Designing a minibinder for an anti-sigma factor antagonist

How can a small helical protein grip a surface that mixes oily side chains with charged ones? Nonpolar groups favor being covered, while charged groups give up water at a cost unless they find a partner. The target here, an anti-sigma factor antagonist from Eubacteriales, presents both kinds on neighboring helices and a loop.

The target sequence, which may be one domain of the protein, is MEFRMAERDGFTIASIEGQVRISTQNEFMEHMDTLFQTRGSQTVLLDMEKVSYMNSAGIGIIVDTFKKFRDNGGRLVLCGLIPNINRLFEVTRLNRFIQIYPSVEEALHTLKNS

The starting binder, 76 residues long, is MSLEEEIEEVIKEHLRAIEELKSANVEETIKTFEKIVESYDKTLVKLINSPVKSTRLFEVMIKFSDSVEKFLKENS

In silico complex, binder last:
């Protein structure tokens, strides 16, 4: 699993590559915890364009991280979800609470104009 | 009982209720289904606005969502 952070237009872009499953979900949780500890008061764009699979634990980790950001004065938004992962947020109705953009570029465009 | 355990139990109750609808008559089933979905939405708001960790709960939430989709397909 690859994890990378970059700064762009005053926002942190966190990029994840790989799959979140039983063998990797603890690594994913550690990356999300690092992201919160270092950027938890900021608006962070989680780029999931290269995440090809995510189990229920991975989605739960995202929801918990979203709540931690919100409660700390920050904001976690999601970008580039593949259709199968995006569907999980839609059917559970989590997309009512977590901002999801088709791409990092669309997220940056929207957030810069807020 | 902890807040986490209370929320988990409520979601499990919603899952059981939706699964039991398979034998009810059509009109009563649709009315009960709508009430179950409304109750789930209220529980979801409570979960989002609480310190409760969602990692353990999401499996139950997916099962509930799958049952909702199955019901909608069977009664469209």
């Amino acid at each position: 699993m690859e994890f990378r952070m970059a700064e762009r237009d005053g926002f942190t872009i966190a990029s994840i590559e790989g799959q979140v499953r039983i063998s990797t979900q603890n690594e994913f949780m550690e990356h999300m915890d690092t992201l919160f500890q270092t950027r938890g008061s900021q608006t962070v764009l989680l780029d999931m364009e290269k995440v090809s699979y995510m189990n229920s634990a991975g989605i739960g980790i995202i929801v918990d991280t979203f709540k931690k950001f919100r409660d700390n004065g920050g904001r976690l938004v999601l970008c580039g979800l593949i259709p199968n992962i995006n569907r999980l947020f839609e059917v559970t109705r989590l997309n009512r609470f977590i901002q999801i953009y088709p791409s990092v570029e669309e997220a940056l465009h929207t957030l810069k104009n807020s | 009982m902890s807040l986490e355990e209370e929320i988990e139990e409520v979601i499990k109750e919603h899952l059981r209720a939706i699964e039991e609808l398979k034998s009810a008559n059509v009109e009563e089933t649709i009315k009960t289904f709508e009430k179950i979905v409304e109750s789930y939405d209220k529980t979801l708001v409570k979960l989002i606005n609480s310190p409760v960790k969602s990692t353990r709960l999401f499996e139950v939430m997916i099962k509930f969502s799958d049952s909702v989709e199955k019901f909608l397909k069977e009664n469209s």

All structures and binding effects below are model predictions, and experiments might show something different. Every replacement is in the binder, and each mutant is built from and compared with the working design, the best one so far.

What does Phe58Tyr do in the binder's third helix? Predicted binding is essentially unchanged, so the starting design stays. Phenylalanine rests against the target's Ser56, Ile59, Thr92 and Leu94, whereas tyrosine lies over Ile59, Gly60 and Val63. Binder Ser54 also loses its hydrogen bonds to target Asp64. The gains and losses appear to balance.

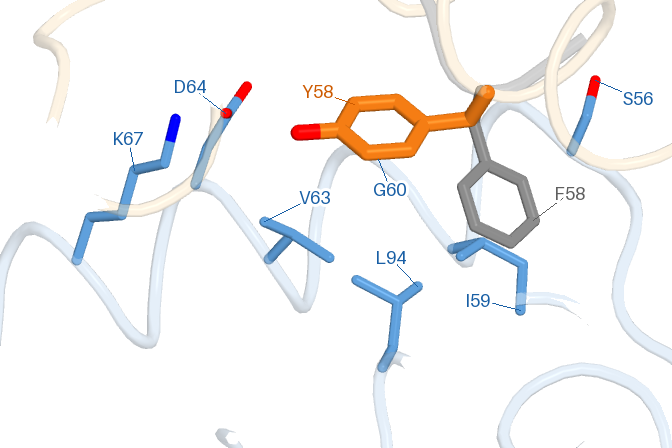
Phe58Tyr near target Ile59, Gly60 and Val63, with the old side chain gray, the new one orange and target residues blue. Each close-up shows one of several predicted models, with close polar atoms joined by dashes; a bond that most other predictions lack is treated as absent in the text.

How does Tyr40Asn/Asn49Ile fare in the second helix? Predicted binding is reduced. Tyr40 had hydrogen-bonded to the backbone of target Thr92 and leaned on Arg93, while Asn49 only grazed target Arg70. The mutant cannot be placed reliably. Losing the long aromatic side chain is a plausible cause, though the two effects cannot be separated.

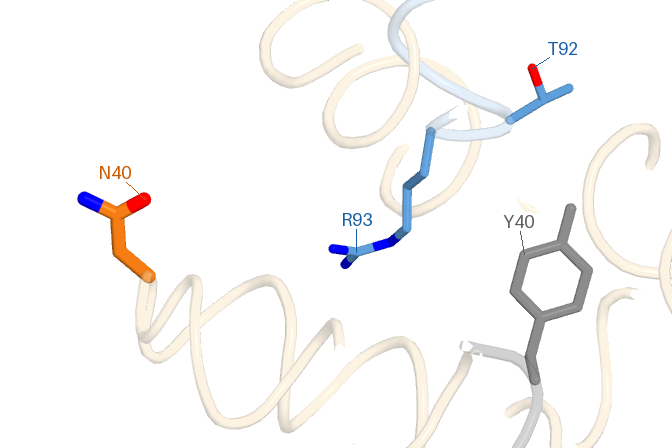
Tyr40Asn, overlaid on the earlier design's pose, with target Thr92 and Arg93.

What happens with Ile48Lys/Phe58Leu? This mutant is predicted to bind worse. Ile48, in the second helix, had touched target Phe97, and Phe58 had covered Ile59 and Leu94. The new arrangement is uncertain, but either a charge beside nonpolar surface or a smaller side chain at 58 could be responsible.

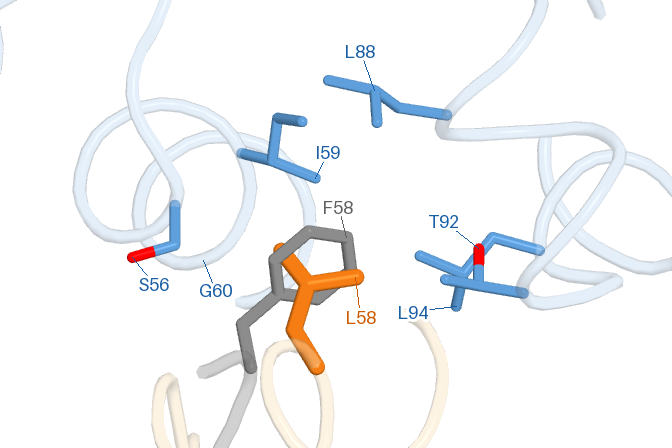
Phe58Leu, superimposed on the earlier pose, with target Ile59, Thr92 and Leu94.

What about Thr55Tyr, near the start of the third helix? Predicted binding is about the same, and the replacement is not kept. Threonine touches target Ala57 and hydrogen-bonds to Asp64. Tyrosine gives up that bond but extends over Gly60, so added packing may offset the lost polar contact.

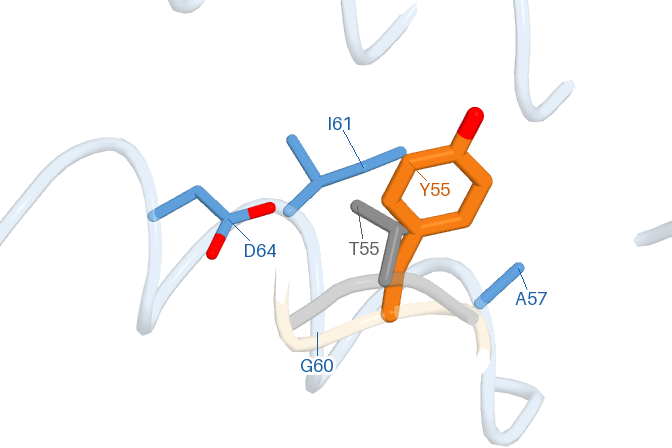
Thr55Tyr beside target Ala57, Gly60 and Asp64.

How does the binder respond to Tyr40Pro/Glu59Ala? Predicted binding is reduced, with no dependable model of the complex. Proline cannot reproduce the tyrosine's hydrogen bond to target Thr92, and it tends to disrupt helices. Glu59 only brushed target Ser56, so position 40 is again the likelier cause, although it is never changed alone.

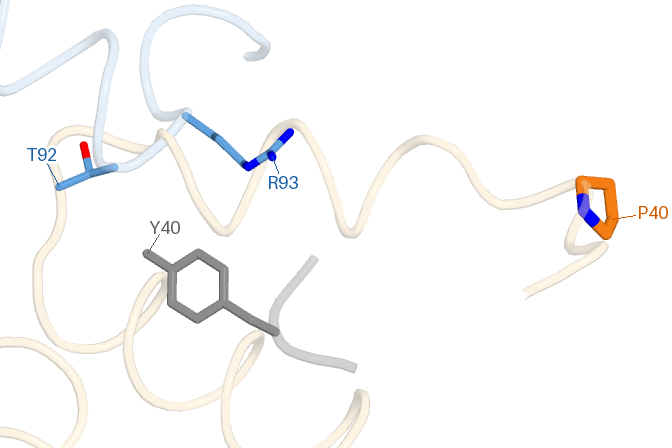
Tyr40Pro, overlaid on the earlier pose, with target Thr92 and Arg93.

What follows from Phe58Lys? The mutant is predicted to bind worse. Its placement is unresolved, but this single replacement shows that position 58 matters. Lysine probably suits the nonpolar surface of target Ile59 and Leu94 poorly, since it brings a charge and lacks a broad ring.

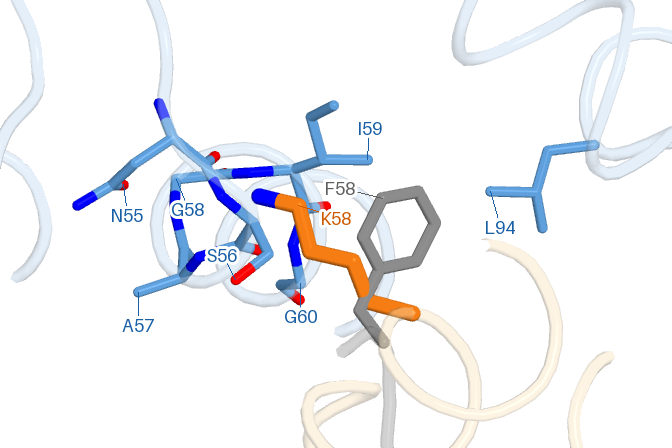
Phe58Lys, superimposed on the earlier pose, with target Ser56, Ile59 and Leu94.

What is the effect of Thr55Asp? Predicted binding hardly changes, and the starting design remains. The hydrogen bond to target Asp64 gives way to two negative charges close together. Meanwhile, binder Phe58 shifts from target Thr92 toward Gly60 and Val63, and binder Met61 picks up Thr92. This repacking may compensate for the repulsion.

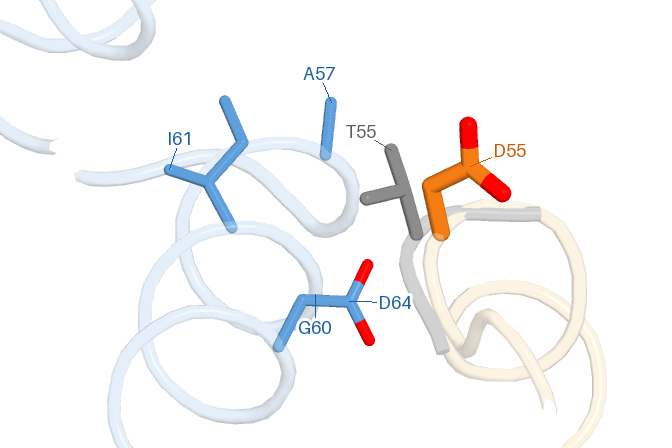
Thr55Asp with target Ala57, Gly60 and Asp64.

How does Ile48Met perform? Predicted binding is improved, and this becomes the working design. Both residues hydrogen-bond through their backbone to target Arg70, but isoleucine packs only against Phe97, while methionine also reaches Val63, Phe66 and Leu94. Its longer, flexible, unbranched side chain seems to fit this hydrophobic patch more fully. Binder Phe58 also trades target Thr92 for Gly60 and Val63.

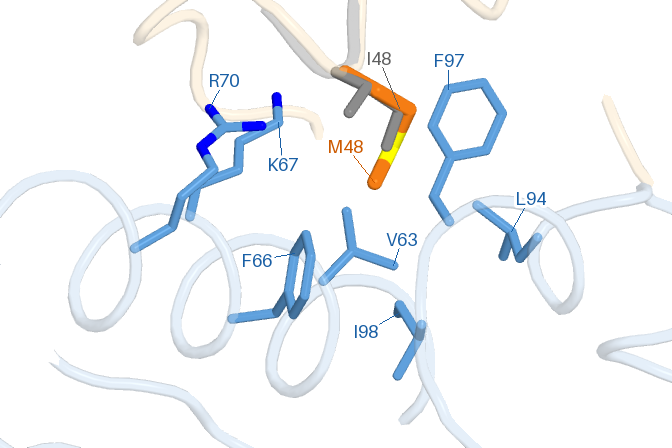
Ile48Met among target Val63, Phe66, Leu94 and Phe97.

What comes of Thr55Leu/Ser65Gly, both in the third helix? The mutant is predicted to bind better, and both replacements carry forward. Leucine covers target Ala57 and Gly60. Glycine loses the serine's hydrogen bond to the backbone of target Val91 and scarcely meets that residue. Binder Ser54 and position 55 stop hydrogen-bonding to target Asp64, but binder Lys53 now rests against it, and binder Tyr40 gains packing on target Thr92 and Arg93. Closer packing may outweigh the lost bonds, though neither replacement can take the credit alone.

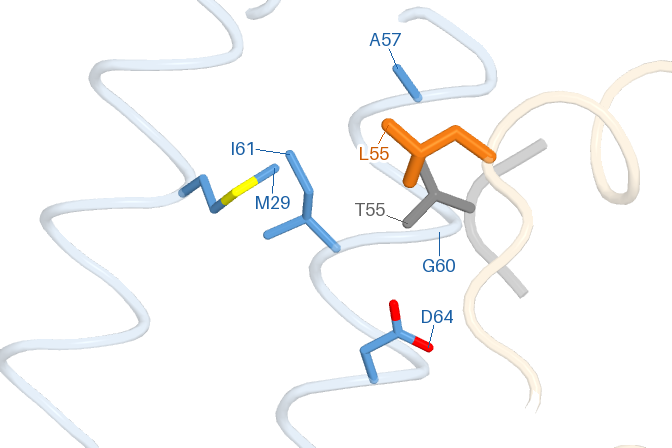
Thr55Leu near target Ala57, Gly60 and Asp64.

Where does Leu55Tyr/Phe58Arg lead? Predicted binding is greatly reduced. Tyr55 keeps target Gly60 and makes a backbone hydrogen bond to Asp64, but leaves Ala57. Arg58 lies against target Ser56 and Ala57, abandoning Ile59, Gly60, Val63 and Leu94, and binder Met48 loses Leu94 too. Since tyrosine at 55 was tolerated earlier and lysine at 58 was not, arginine is the stronger suspect.

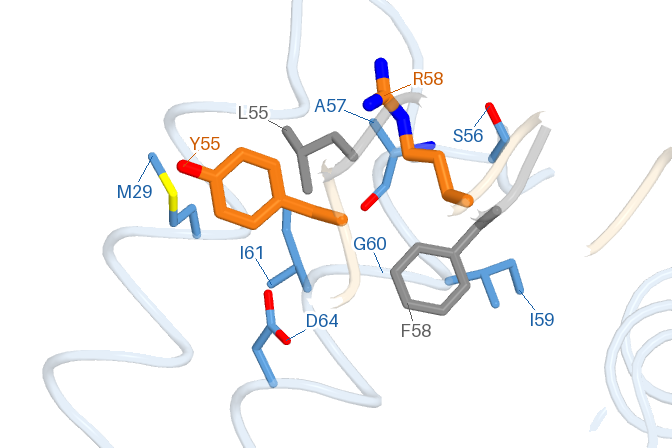
Leu55Tyr/Phe58Arg with target Ser56, Ala57, Ile59, Gly60 and Asp64.

How about Leu47Lys/Asn49Asp, late in the second helix? This mutant is predicted to bind much worse, and its position on the target is uncertain. Leu47 had made a backbone hydrogen bond to target Lys67, and Asn49 was marginally in contact with Arg70. A new lysine might repel these positive residues or disturb the binder's own packing, but the contacts do not settle the cause.

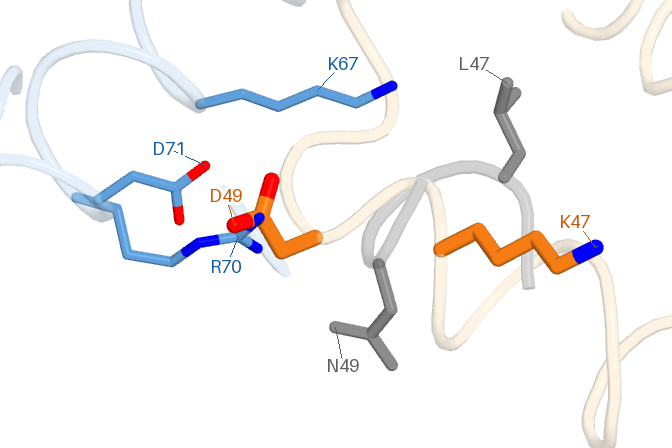
Leu47Lys/Asn49Asp, overlaid on the earlier pose, with target Lys67, Arg70 and Asp71.

What does Phe58Tyr/Met61Ala do? Predicted binding is greatly improved, and the pair joins the working design. Tyrosine keeps the ring's contacts with target Ile59, Gly60, Val63 and Leu94, while alanine retains Thr92 and releases Leu94. Binder Lys53 gains a salt bridge to target Asp64, and binder Glu59 hydrogen-bonds to target Ser56, displacing binder Ile62 as a contact there. A smaller residue at 61 may let the helix settle differently. Phe58Tyr alone made little difference, but that was in the starting design, so the gain belongs to the pair in this setting.

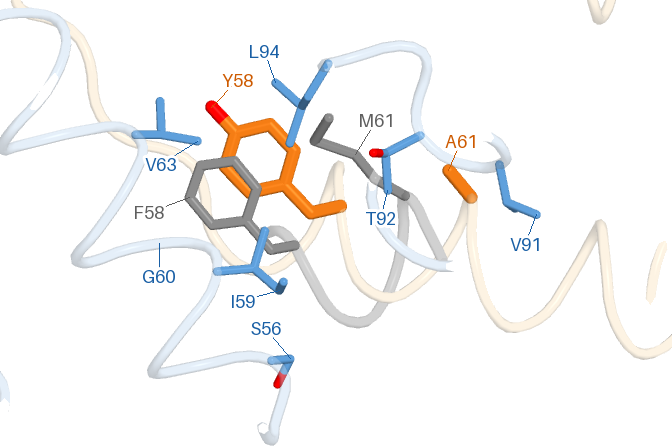
Phe58Tyr/Met61Ala with target Ile59, Val63, Thr92 and Leu94.

What results from Glu28Asp/Val45Asp in the second helix? Predicted binding is reduced. Position 28 has no lasting target contact with either residue. Val45 had packed against target Phe97, whereas aspartate forms a salt bridge with Arg96. An exposed ion pair may be poor compensation for uncovering an aromatic ring.

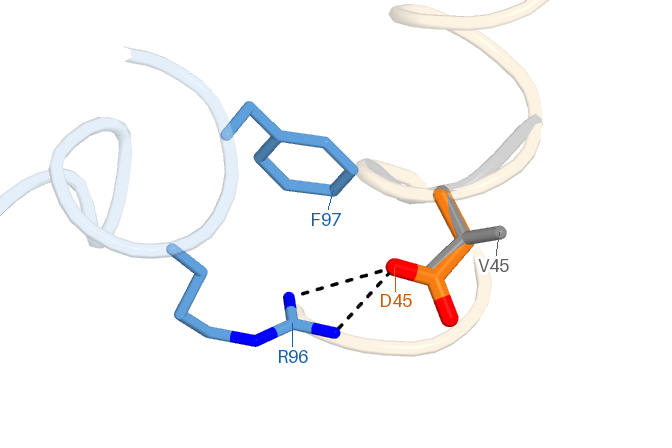
Val45Asp beside target Arg96 and Phe97.

And Val45Asp/Lys53Ser? This combination is predicted to bind much worse. Asp45 again exchanges target Phe97 for Arg96. In the binder's loop, Ser53 makes a hydrogen bond to target Asp64 in place of the lysine's packing and salt bridge, and binder Glu59 loses target Ser56. The larger drop suggests that Lys53 contributes, although neither replacement is tested alone.

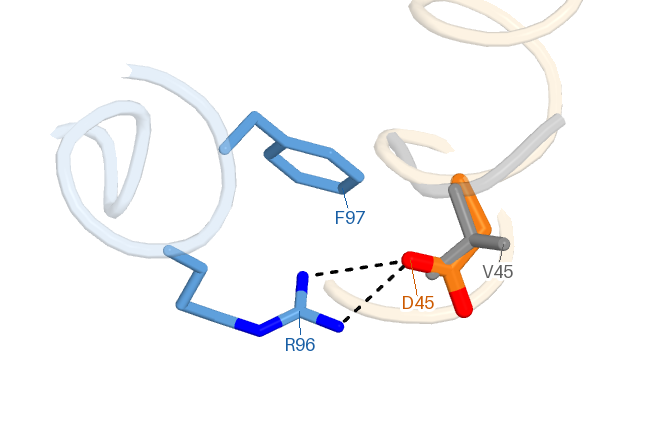
Val45Asp with target Arg96 and Phe97.

What does His14Tyr do in the first helix? The mutant is predicted to bind worse. Neither residue makes a steady contact with the target, so the interface offers no direct explanation.

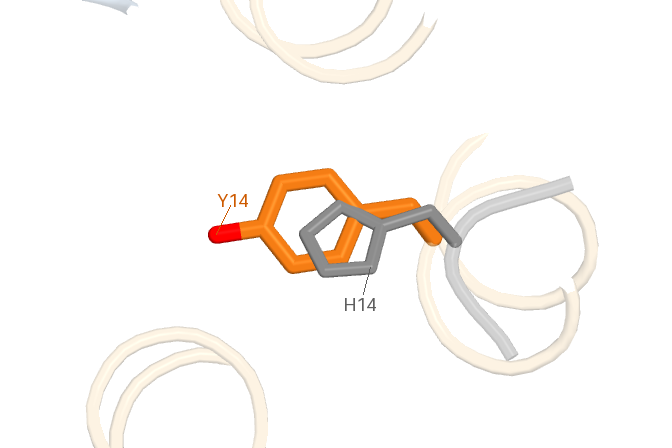
His14Tyr, with no target residue close enough to be drawn.

How does Leu44Tyr fare in the second helix? Predicted binding is sharply reduced. Tyrosine keeps the leucine's contacts with target Arg93 and Phe97 and adds a hydrogen bond to the Arg93 backbone. A little new packing appears elsewhere, but binder Asp41 loses its salt bridge to target Arg96. The bulkier ring may unsettle this region despite the extra contacts.

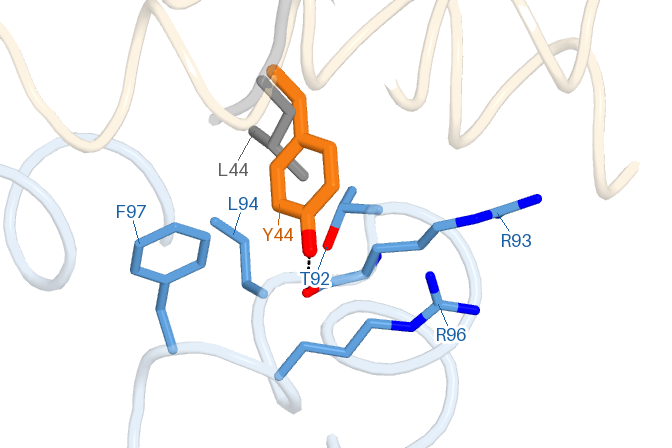
Leu44Tyr among target Arg93, Arg96 and Phe97.

The best design overall carries Ile48Met/Thr55Leu/Phe58Tyr/Met61Ala/Ser65Gly. It is predicted to bind much better than the starting design, with a confidently modelled interface.

Its sequence is MSLEEEIEEVIKEHLRAIEELKSANVEETIKTFEKIVESYDKTLVKLMNSPVKSLRLYEVAIKFGDSVEKFLKENS

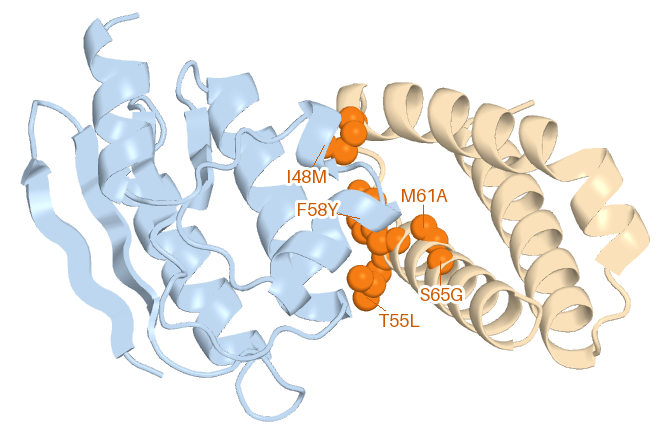
The final complex, with the target pale blue, the binder pale orange and side chains that differ from the start as orange spheres.

What, then, does this target want? The predictions favor covering its hydrophobic patch of Ile59, Val63, Phe66, Leu94 and Phe97 with a flexible methionine at binder position 48 and an aromatic ring at 58, supported by medium-sized nonpolar residues at 44 and 45. Small residues at 61 and 65 and leucine at 55 are favored in the combinations tried, though 55 tolerates quite different side chains.

Around that patch, the modelled interface uses binder Tyr40 against target Thr92, and backbone hydrogen bonds from the binder's second helix and loop to target Lys67 and Arg70. Complementary charges line the edge: binder Asp41 pairs with target Arg93 and Arg96, binder Lys53 with target Asp64, and binder Asp66 and Glu69 with target Arg87. The predictions argue against a positive charge at 58 or tyrosine at 44. Less directly, since the evidence comes from paired replacements, they also discourage charges at 45, 47 or 48 and the loss of Tyr40 or Lys53.